Tuning a minibinder against a peptidase A2 domain protein

The target was a peptidase A2 domain-containing protein from a marine sediment metagenome: MFMQGTFKFAETEQRPLISGSIWHPDINFRVPIEFLIDTGADNTFIVPDDEERVDIPKEKLLDVPYQVQTFLGVIDFVCLPHCSVILNDRENNTYEISEISLYFLSPKARKQYKPFSGDQTFPSVLGRDVIHKLSLCYCKEKDYLGLTEQNPEYFNLLSEIFPSLGEDEEVPWID

The starting design was a 64-residue minibinder: GRYLLKIKPREEGGAIVANIEVYDLDKNPNPDGARPLFTMVMWFPKDNFSLELIIEVARDILRR

In silico complex, binder last:
Amino acid sequence: MFMQGTFKFAETEQRPLISGSIWHPDINFRVPIEFLIDTGADNTFIVPDDEERVDIPKEKLLDVPYQVQTFLGVIDFVCLPHCSVILNDRENNTYEISEISLYFLSPKARKQYKPFSGDQTFPSVLGRDVIHKLSLCYCKEKDYLGLTEQNPEYFNLLSEIFPSLGEDEEVPWID
Amino acid sequence: GRYLLKIKPREEGGAIVANIEVYDLDKNPNPDGARPLFTMVMWFPKDNFSLELIIEVARDILRR
């Protein structure tokens, strides 16, 4: 399965975006979200603009005992455990990544949240908790971005192909 | 073959990050010092590196 994303130009840079949804089987919500793919984020984060579309009982949210450095600065979080992130392939088949803890701004941090003027919004972030269960591929010059399902039949021992990390491997290929 | 892939893997934060340069040997049979046809990046979980997946992705890009 190939879950296709899109590069979208925003201000001074292209952003790697992928559409998906969040789902919680017990609370029974499913909400579409446009995620920023961020390999620098440990966890998947839901911004207030997207959180407002989800009706989460406040008693289900757990305090996070530490502050996290984010694109908004140093921020307090709460989290909702036992969620799923759902992605779709190019044929609109679903792929579920289960047992994801979703992170939200704490009530205190939310009071300080102020989107910039105009139409600018901060996207929710797809973190390594999801990305590392898949394989990420991108090629900006070809407008190619996606997350692909892993195939165990194709796994290689890296040490057998690359005896020392950082060395090149040339692979001739006829098409 | 027509296409040559130069693959440069490294470890980053529990993942394997591969930079891949793709060359068209029909356009330039000597890739040394040439510009690649395109460059792509792939991220793999540490234990799930796949050369065949790299080749399949490169093919998918070339079909576009």

The binder's third strand paired with the target's strand at L136 and Y138, while its first strand ran along the target's tail, from E169 to W173. Binder I7, P9 and F49 gathered around target F162, in a hydrophobic patch with L158, I161 and L165. The binder's helix lay across target C137, Y144 and T148.

Every structure and binding outcome here was computed, and none was measured. Each mutant was built on and compared with the working design, the best one up to that point.

D60N was predicted to leave binding about the same. The aspartate had formed a salt bridge with target R90 and a hydrogen bond with target Y144, whose ring it also lay against. Asparagine kept only the ring contact, suggesting that the charge was dispensable. The substitution was not kept.

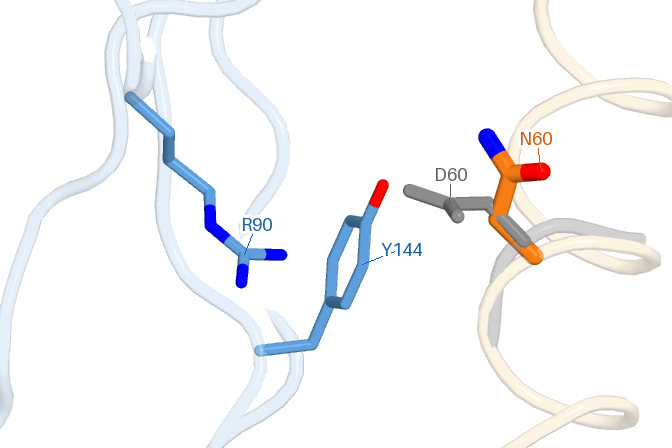
D60N beside target R90 and Y144, with the old side chain in gray, the new in orange and target residues in blue. Only one of the repeated predictions is pictured each time, with dashes for its possible hydrogen bonds; the description keeps to bonds found in a majority of the models.

With L5V, the modelled interface neither improved nor deteriorated. Valine, like leucine, made a backbone hydrogen bond to target V171 and rested on W173. The shorter side chain apparently did the same job in this first-strand position, and the starting design stayed in place.

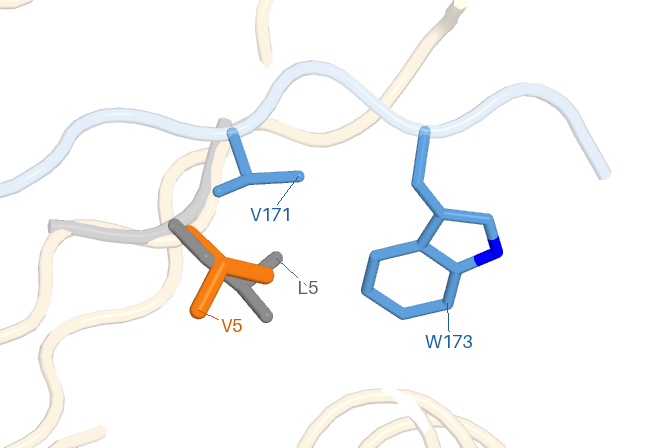
L5V with target V171 and W173.

T39N+D60E also made little difference to predicted binding and was set aside. Binder position 39 hydrogen-bonded to target E141 through its backbone, which asparagine could do equally well. On the helix, glutamate preserved all of the aspartate's contacts with target R90 and Y144 despite its extra length.

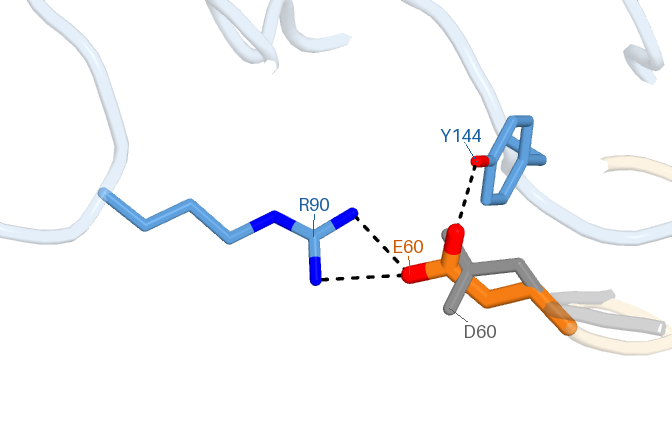
D60E with target R90 and Y144.

M40T+V57E was predicted to weaken binding sharply, and it was discarded. Binder M40 had touched target C139, and V57 had nestled against target C137 and Y144, but the mutant could not be placed reliably on the target. Burying a carboxylate on that nonpolar surface would plausibly be costly, although the threonine may have contributed too.

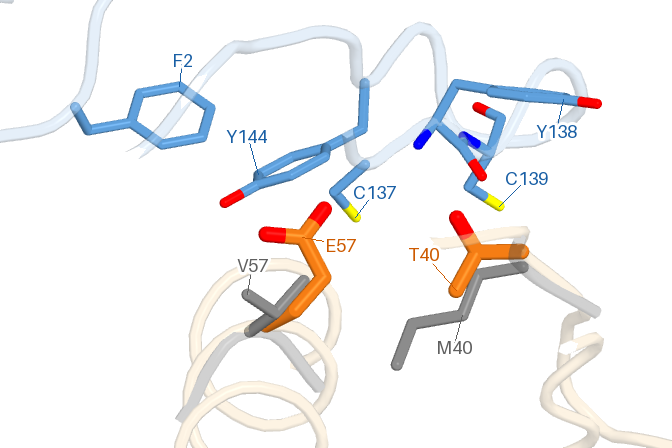
V57E and M40T laid onto the earlier design's pose, with target F2, C137, Y138, C139 and Y144.

G13R was predicted to strengthen binding and became the working design. The loop glycine had only grazed target H132. Arginine sat near target R128, a pairing of like charges that does not explain the gain. Perhaps simply having a side chain added surface contact or steadied the loop.

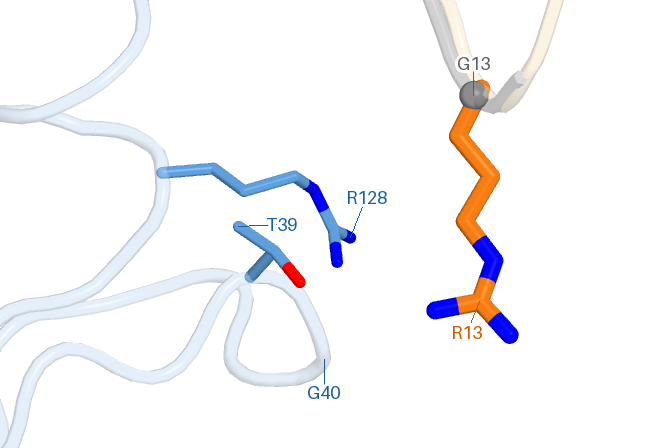
G13R with target T39, G40 and R128.

The modelled interface improved again with I16L+M40L, and both substitutions were carried forward. In the second strand, L16 met target L158 just as isoleucine had. L40 only brushed target C137, Y138 and C139, while binder F49 gained contact with target N156 and P9 lost it with L158. These small shifts did not reveal which leucine helped, or why.

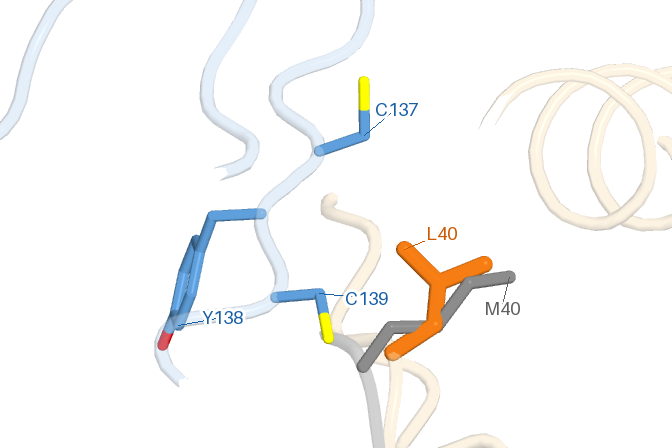
M40L with target C137, Y138 and C139.

F38K was predicted to destabilize the complex severely and was rejected. At the start of the third strand, phenylalanine had lain against target C139, E141 and K142. With lysine, no dependable binding arrangement emerged. A flexible, charged chain probably could not replace the ring's broad nonpolar face, even with a glutamate nearby.

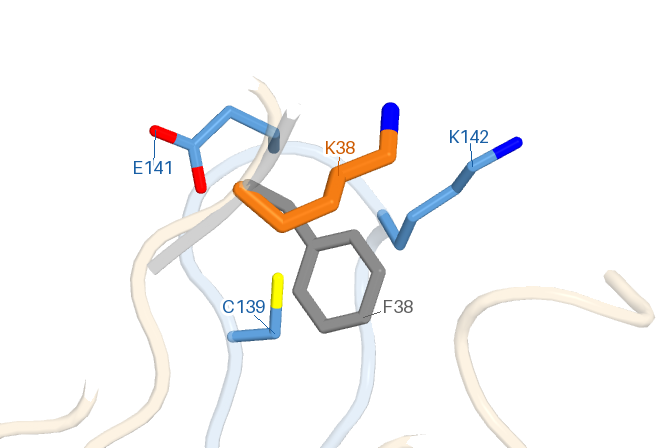
F38K with target C139, E141 and K142.

Predicted binding held steady with E52D. Both acids rested against target Y154 near the start of the binder's helix, so length seemed unimportant there. Binder R64 picked up a hydrogen bond to the backbone of target D143, but the working design kept its glutamate.

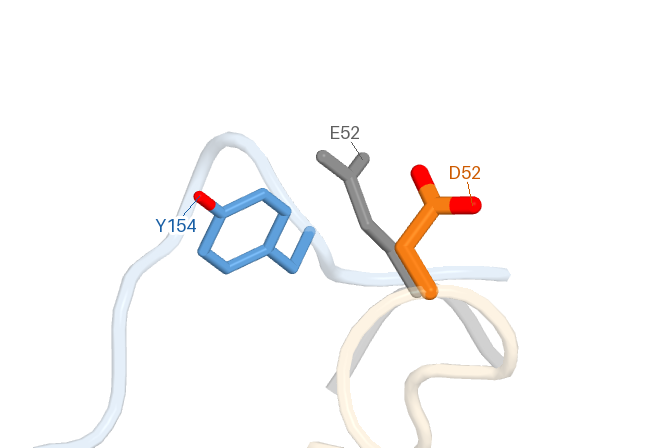
E52D with target Y154.

With V41I+L51S, the modelled interface deteriorated, and the pair was dropped. I41 retained valine's backbone pairing and side-chain contact with target Y138. S51, however, lost the backbone hydrogen bond that leucine had made to target N156, and neighboring binder N48 and F49 shed contacts too. That suggested a disturbance around the start of the helix, which a new bond from binder E52 to N156 did not offset.

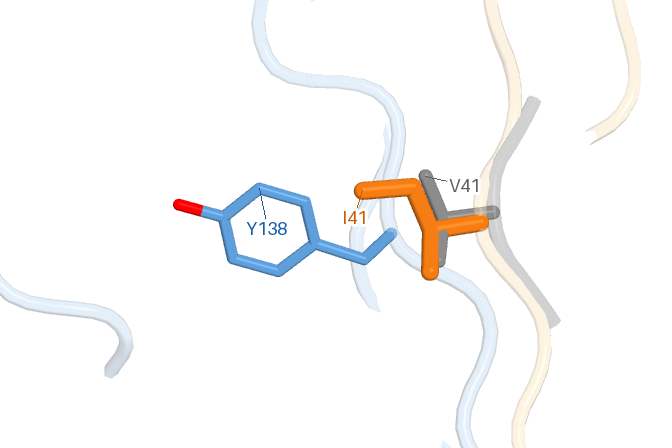
V41I with target Y138.

K8H+R13D had no clear effect on predicted binding and was not adopted. H8 added a hydrogen bond to target D168, which lysine had merely touched. D13 replaced the like-charge pairing with a salt bridge to target R128 and lay against it. Both looked chemically attractive, but exposed polar pairs often gain little over contact with water.

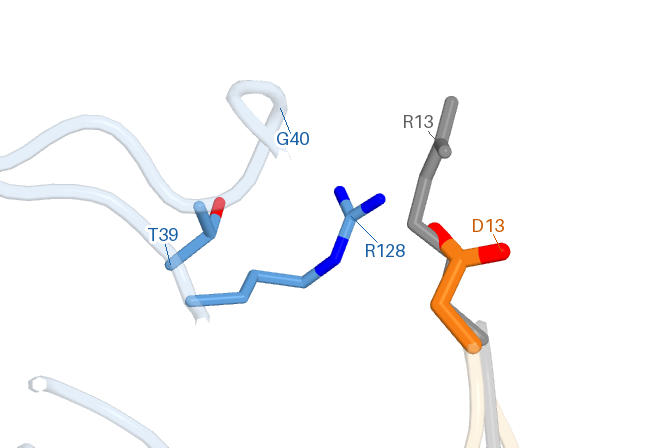
R13D with target T39, G40 and R128.

R13A+A58I likewise left the predicted stability of the complex essentially unchanged, so neither substitution was retained. Alanine still reached target R128, and I58 sat on target W173 as A58 had. Positive, negative and neutral residues had now performed similarly at binder position 13, albeit with different partners, hinting that leaving glycine mattered more than charge.

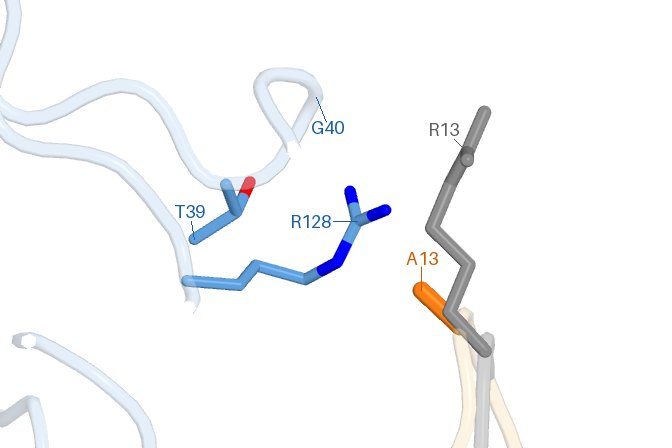
R13A with target T39, G40 and R128.

For Y3E+V41I, the modelled interface came out about even, and the working design stood. E3 kept tyrosine's backbone bond and contact with target W173, though it brought a like charge near D175. I41 again paired with target Y138. Its tolerance here made L51S the likelier cause of the earlier decline.

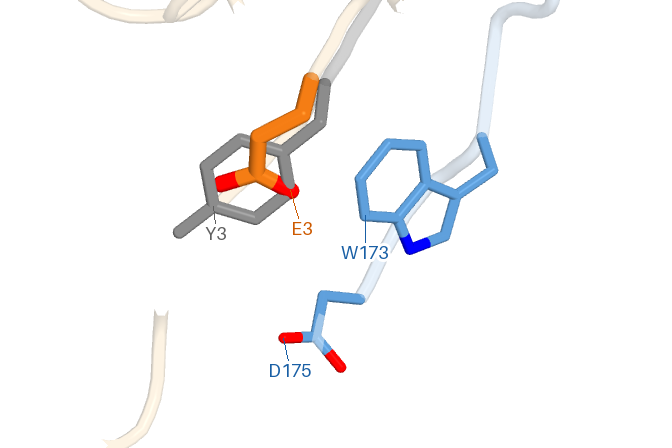
Y3E with target W173 and D175.

I7N+P45T was predicted to weaken binding and went no further. Binder I7 had leaned on target F162, whereas asparagine hydrogen-bonded to the backbone of target L165, and binder P9 slipped off both residues. T45 touched target H132 as proline had. A polar amide may have suited the hydrophobic patch poorly, but losing the proline's rigidity could also have mattered.

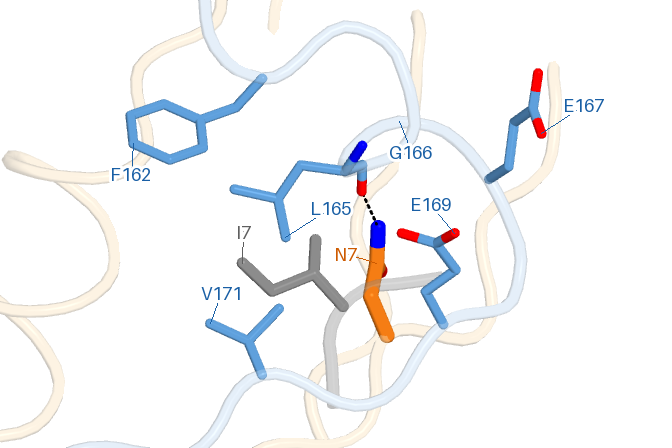
I7N with target F162, L165, G166, E167, E169 and V171.

T39R+V57Y was predicted to destabilize the complex and was not kept. Binder R39 added a salt bridge to target E141. Y57 extended valine's contacts to target F2 and T148, hydrogen-bonding to the latter. Yet binder F38 lost contact with E141, and L53 with T148. The larger side chains may have displaced useful neighbors, though neither was tested alone.

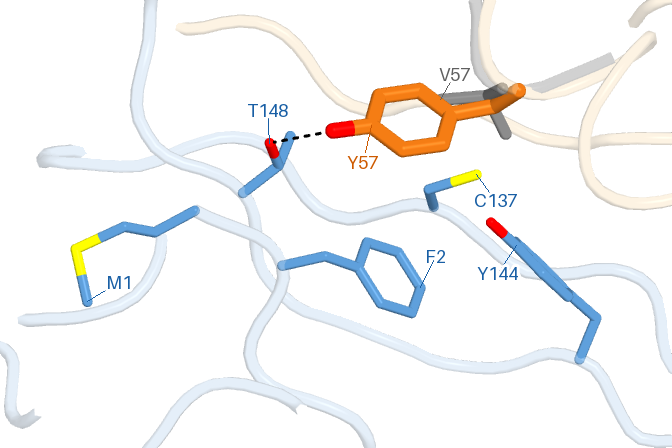
V57Y with target M1, F2, C137, Y144 and T148.

D47G+V57I was predicted to strengthen binding, and it became the working design. Isoleucine kept valine's contacts with target C137 and Y144 and reached F2 as well, plausibly filling the space without tyrosine's bulk. Position 47 hardly touched target F155 before or after. Glycine might have eased that binder loop, so the credit could not be assigned to either substitution.

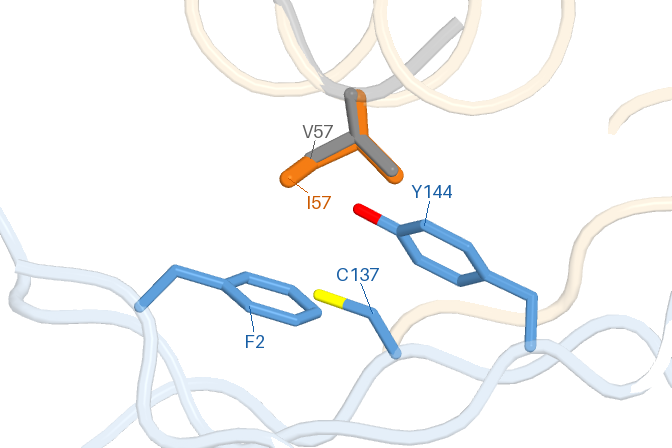
V57I with target F2, C137 and Y144.

With P9Y+I57L, the modelled interface scarcely changed in quality, and the mutant was passed over. Tyrosine gave up proline's contacts with target F162 and L165 for one with E169, and binder I7 also left F162. L57 held target F2 and C137 but lost Y144. A new salt bridge from binder K8 to target D168 may have compensated, but evidently these hydrophobic contacts were not all indispensable.

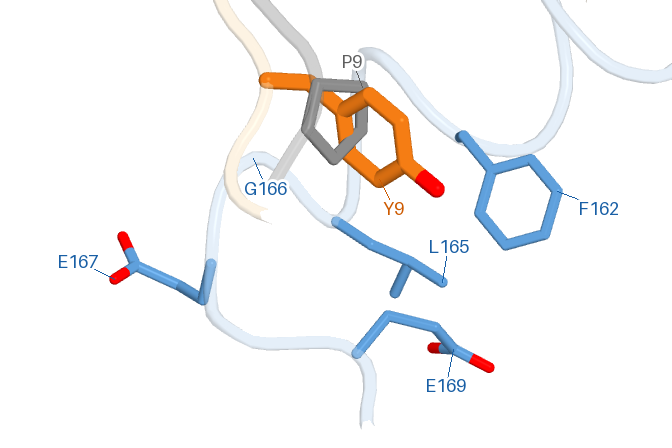
P9Y with target F162, L165, G166, E167 and E169.

L4A+D60S produced a large predicted loss of binding and was discarded. Position 4 only skimmed the target's tail with either side chain. S60 still hydrogen-bonded to target Y144 but no longer lay against its ring or paired with R90. Since D60N had tolerated losing the salt bridge, the ring contact was the stronger suspect, though alanine could also have weakened the binder's first strand.

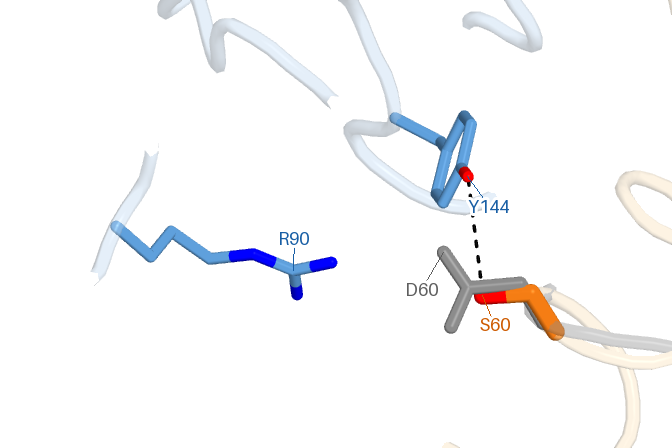
D60S with target R90 and Y144.

L4I+L40M was about neutral for predicted binding, leaving the working design as it was. I4 made contact with target E170, where leucine had only brushed P172. The restored methionine barely reached target Y138 and C139. This hinted that I16L had supplied the earlier gain, although the accompanying L4I left that uncertain.

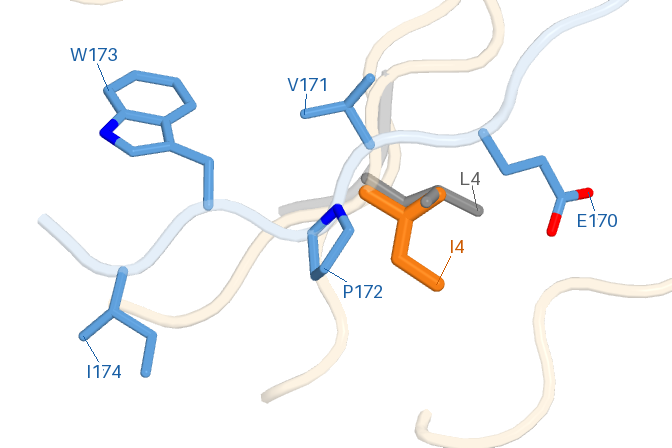
L4I with target E170, V171, P172, W173 and I174.

R2K+K6A did not appreciably shift predicted binding and was not adopted. Binder R2 had no consistent partner by this stage, and lysine only grazed target W173 and I174. Position 6 touched target E170 just as lightly with alanine as with lysine. Neither original side chain appeared to contribute much.

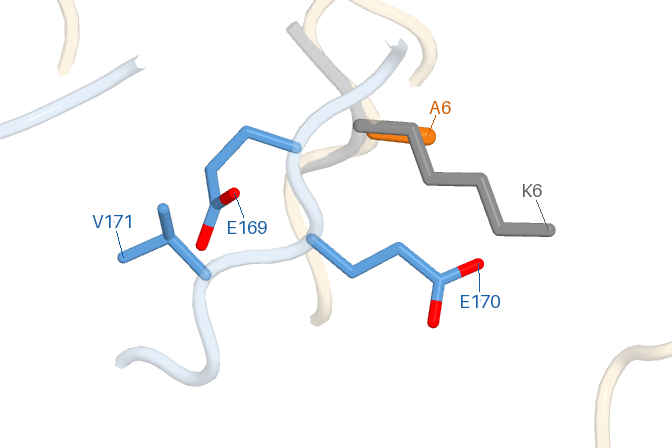
K6A with target E169, E170 and V171.

The best design overall carried G13R+I16L+M40L+D47G+V57I. It was predicted to bind far more strongly than the starting design, with a confidently modelled interface: GRYLLKIKPREERGALVANIEVYDLDKNPNPDGARPLFTLVMWFPKGNFSLELIIEIARDILRR

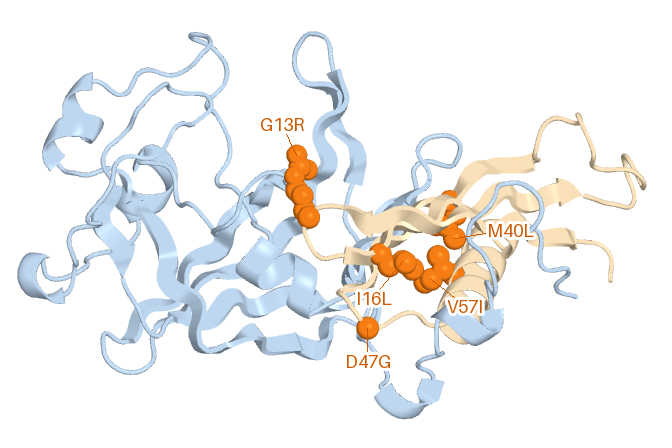
The final complex, with the target in pale blue, the binder in pale orange and side chains that differ from the start as orange spheres.

The predictions favored a binder whose third strand paired with target L136 and Y138 through V41 and W43, with aromatic F38 against target C139, E141 and K142. On the helix, they favored a medium-sized aliphatic residue such as isoleucine at 57, facing target F2, C137 and Y144. Position 60 accepted aspartate, glutamate or asparagine, all able to lie against Y144.

Around the target's hydrophobic patch, the favored design placed I7 and F49 on F162 and L16 on L158, with L51 anchoring the helix to N156 through its backbone. At binder position 13, the predictions preferred a side chain to glycine, with little apparent regard for charge. Residues along the target's tail were mostly forgiving, and extra salt bridges brought no evident benefit.

The clearest thing to avoid was lysine at 38. The predictions also disfavored mutants with glutamate or tyrosine at 57, asparagine at 7, or serine at 51 or 60, though each of those came with a second substitution that may have shared the cost.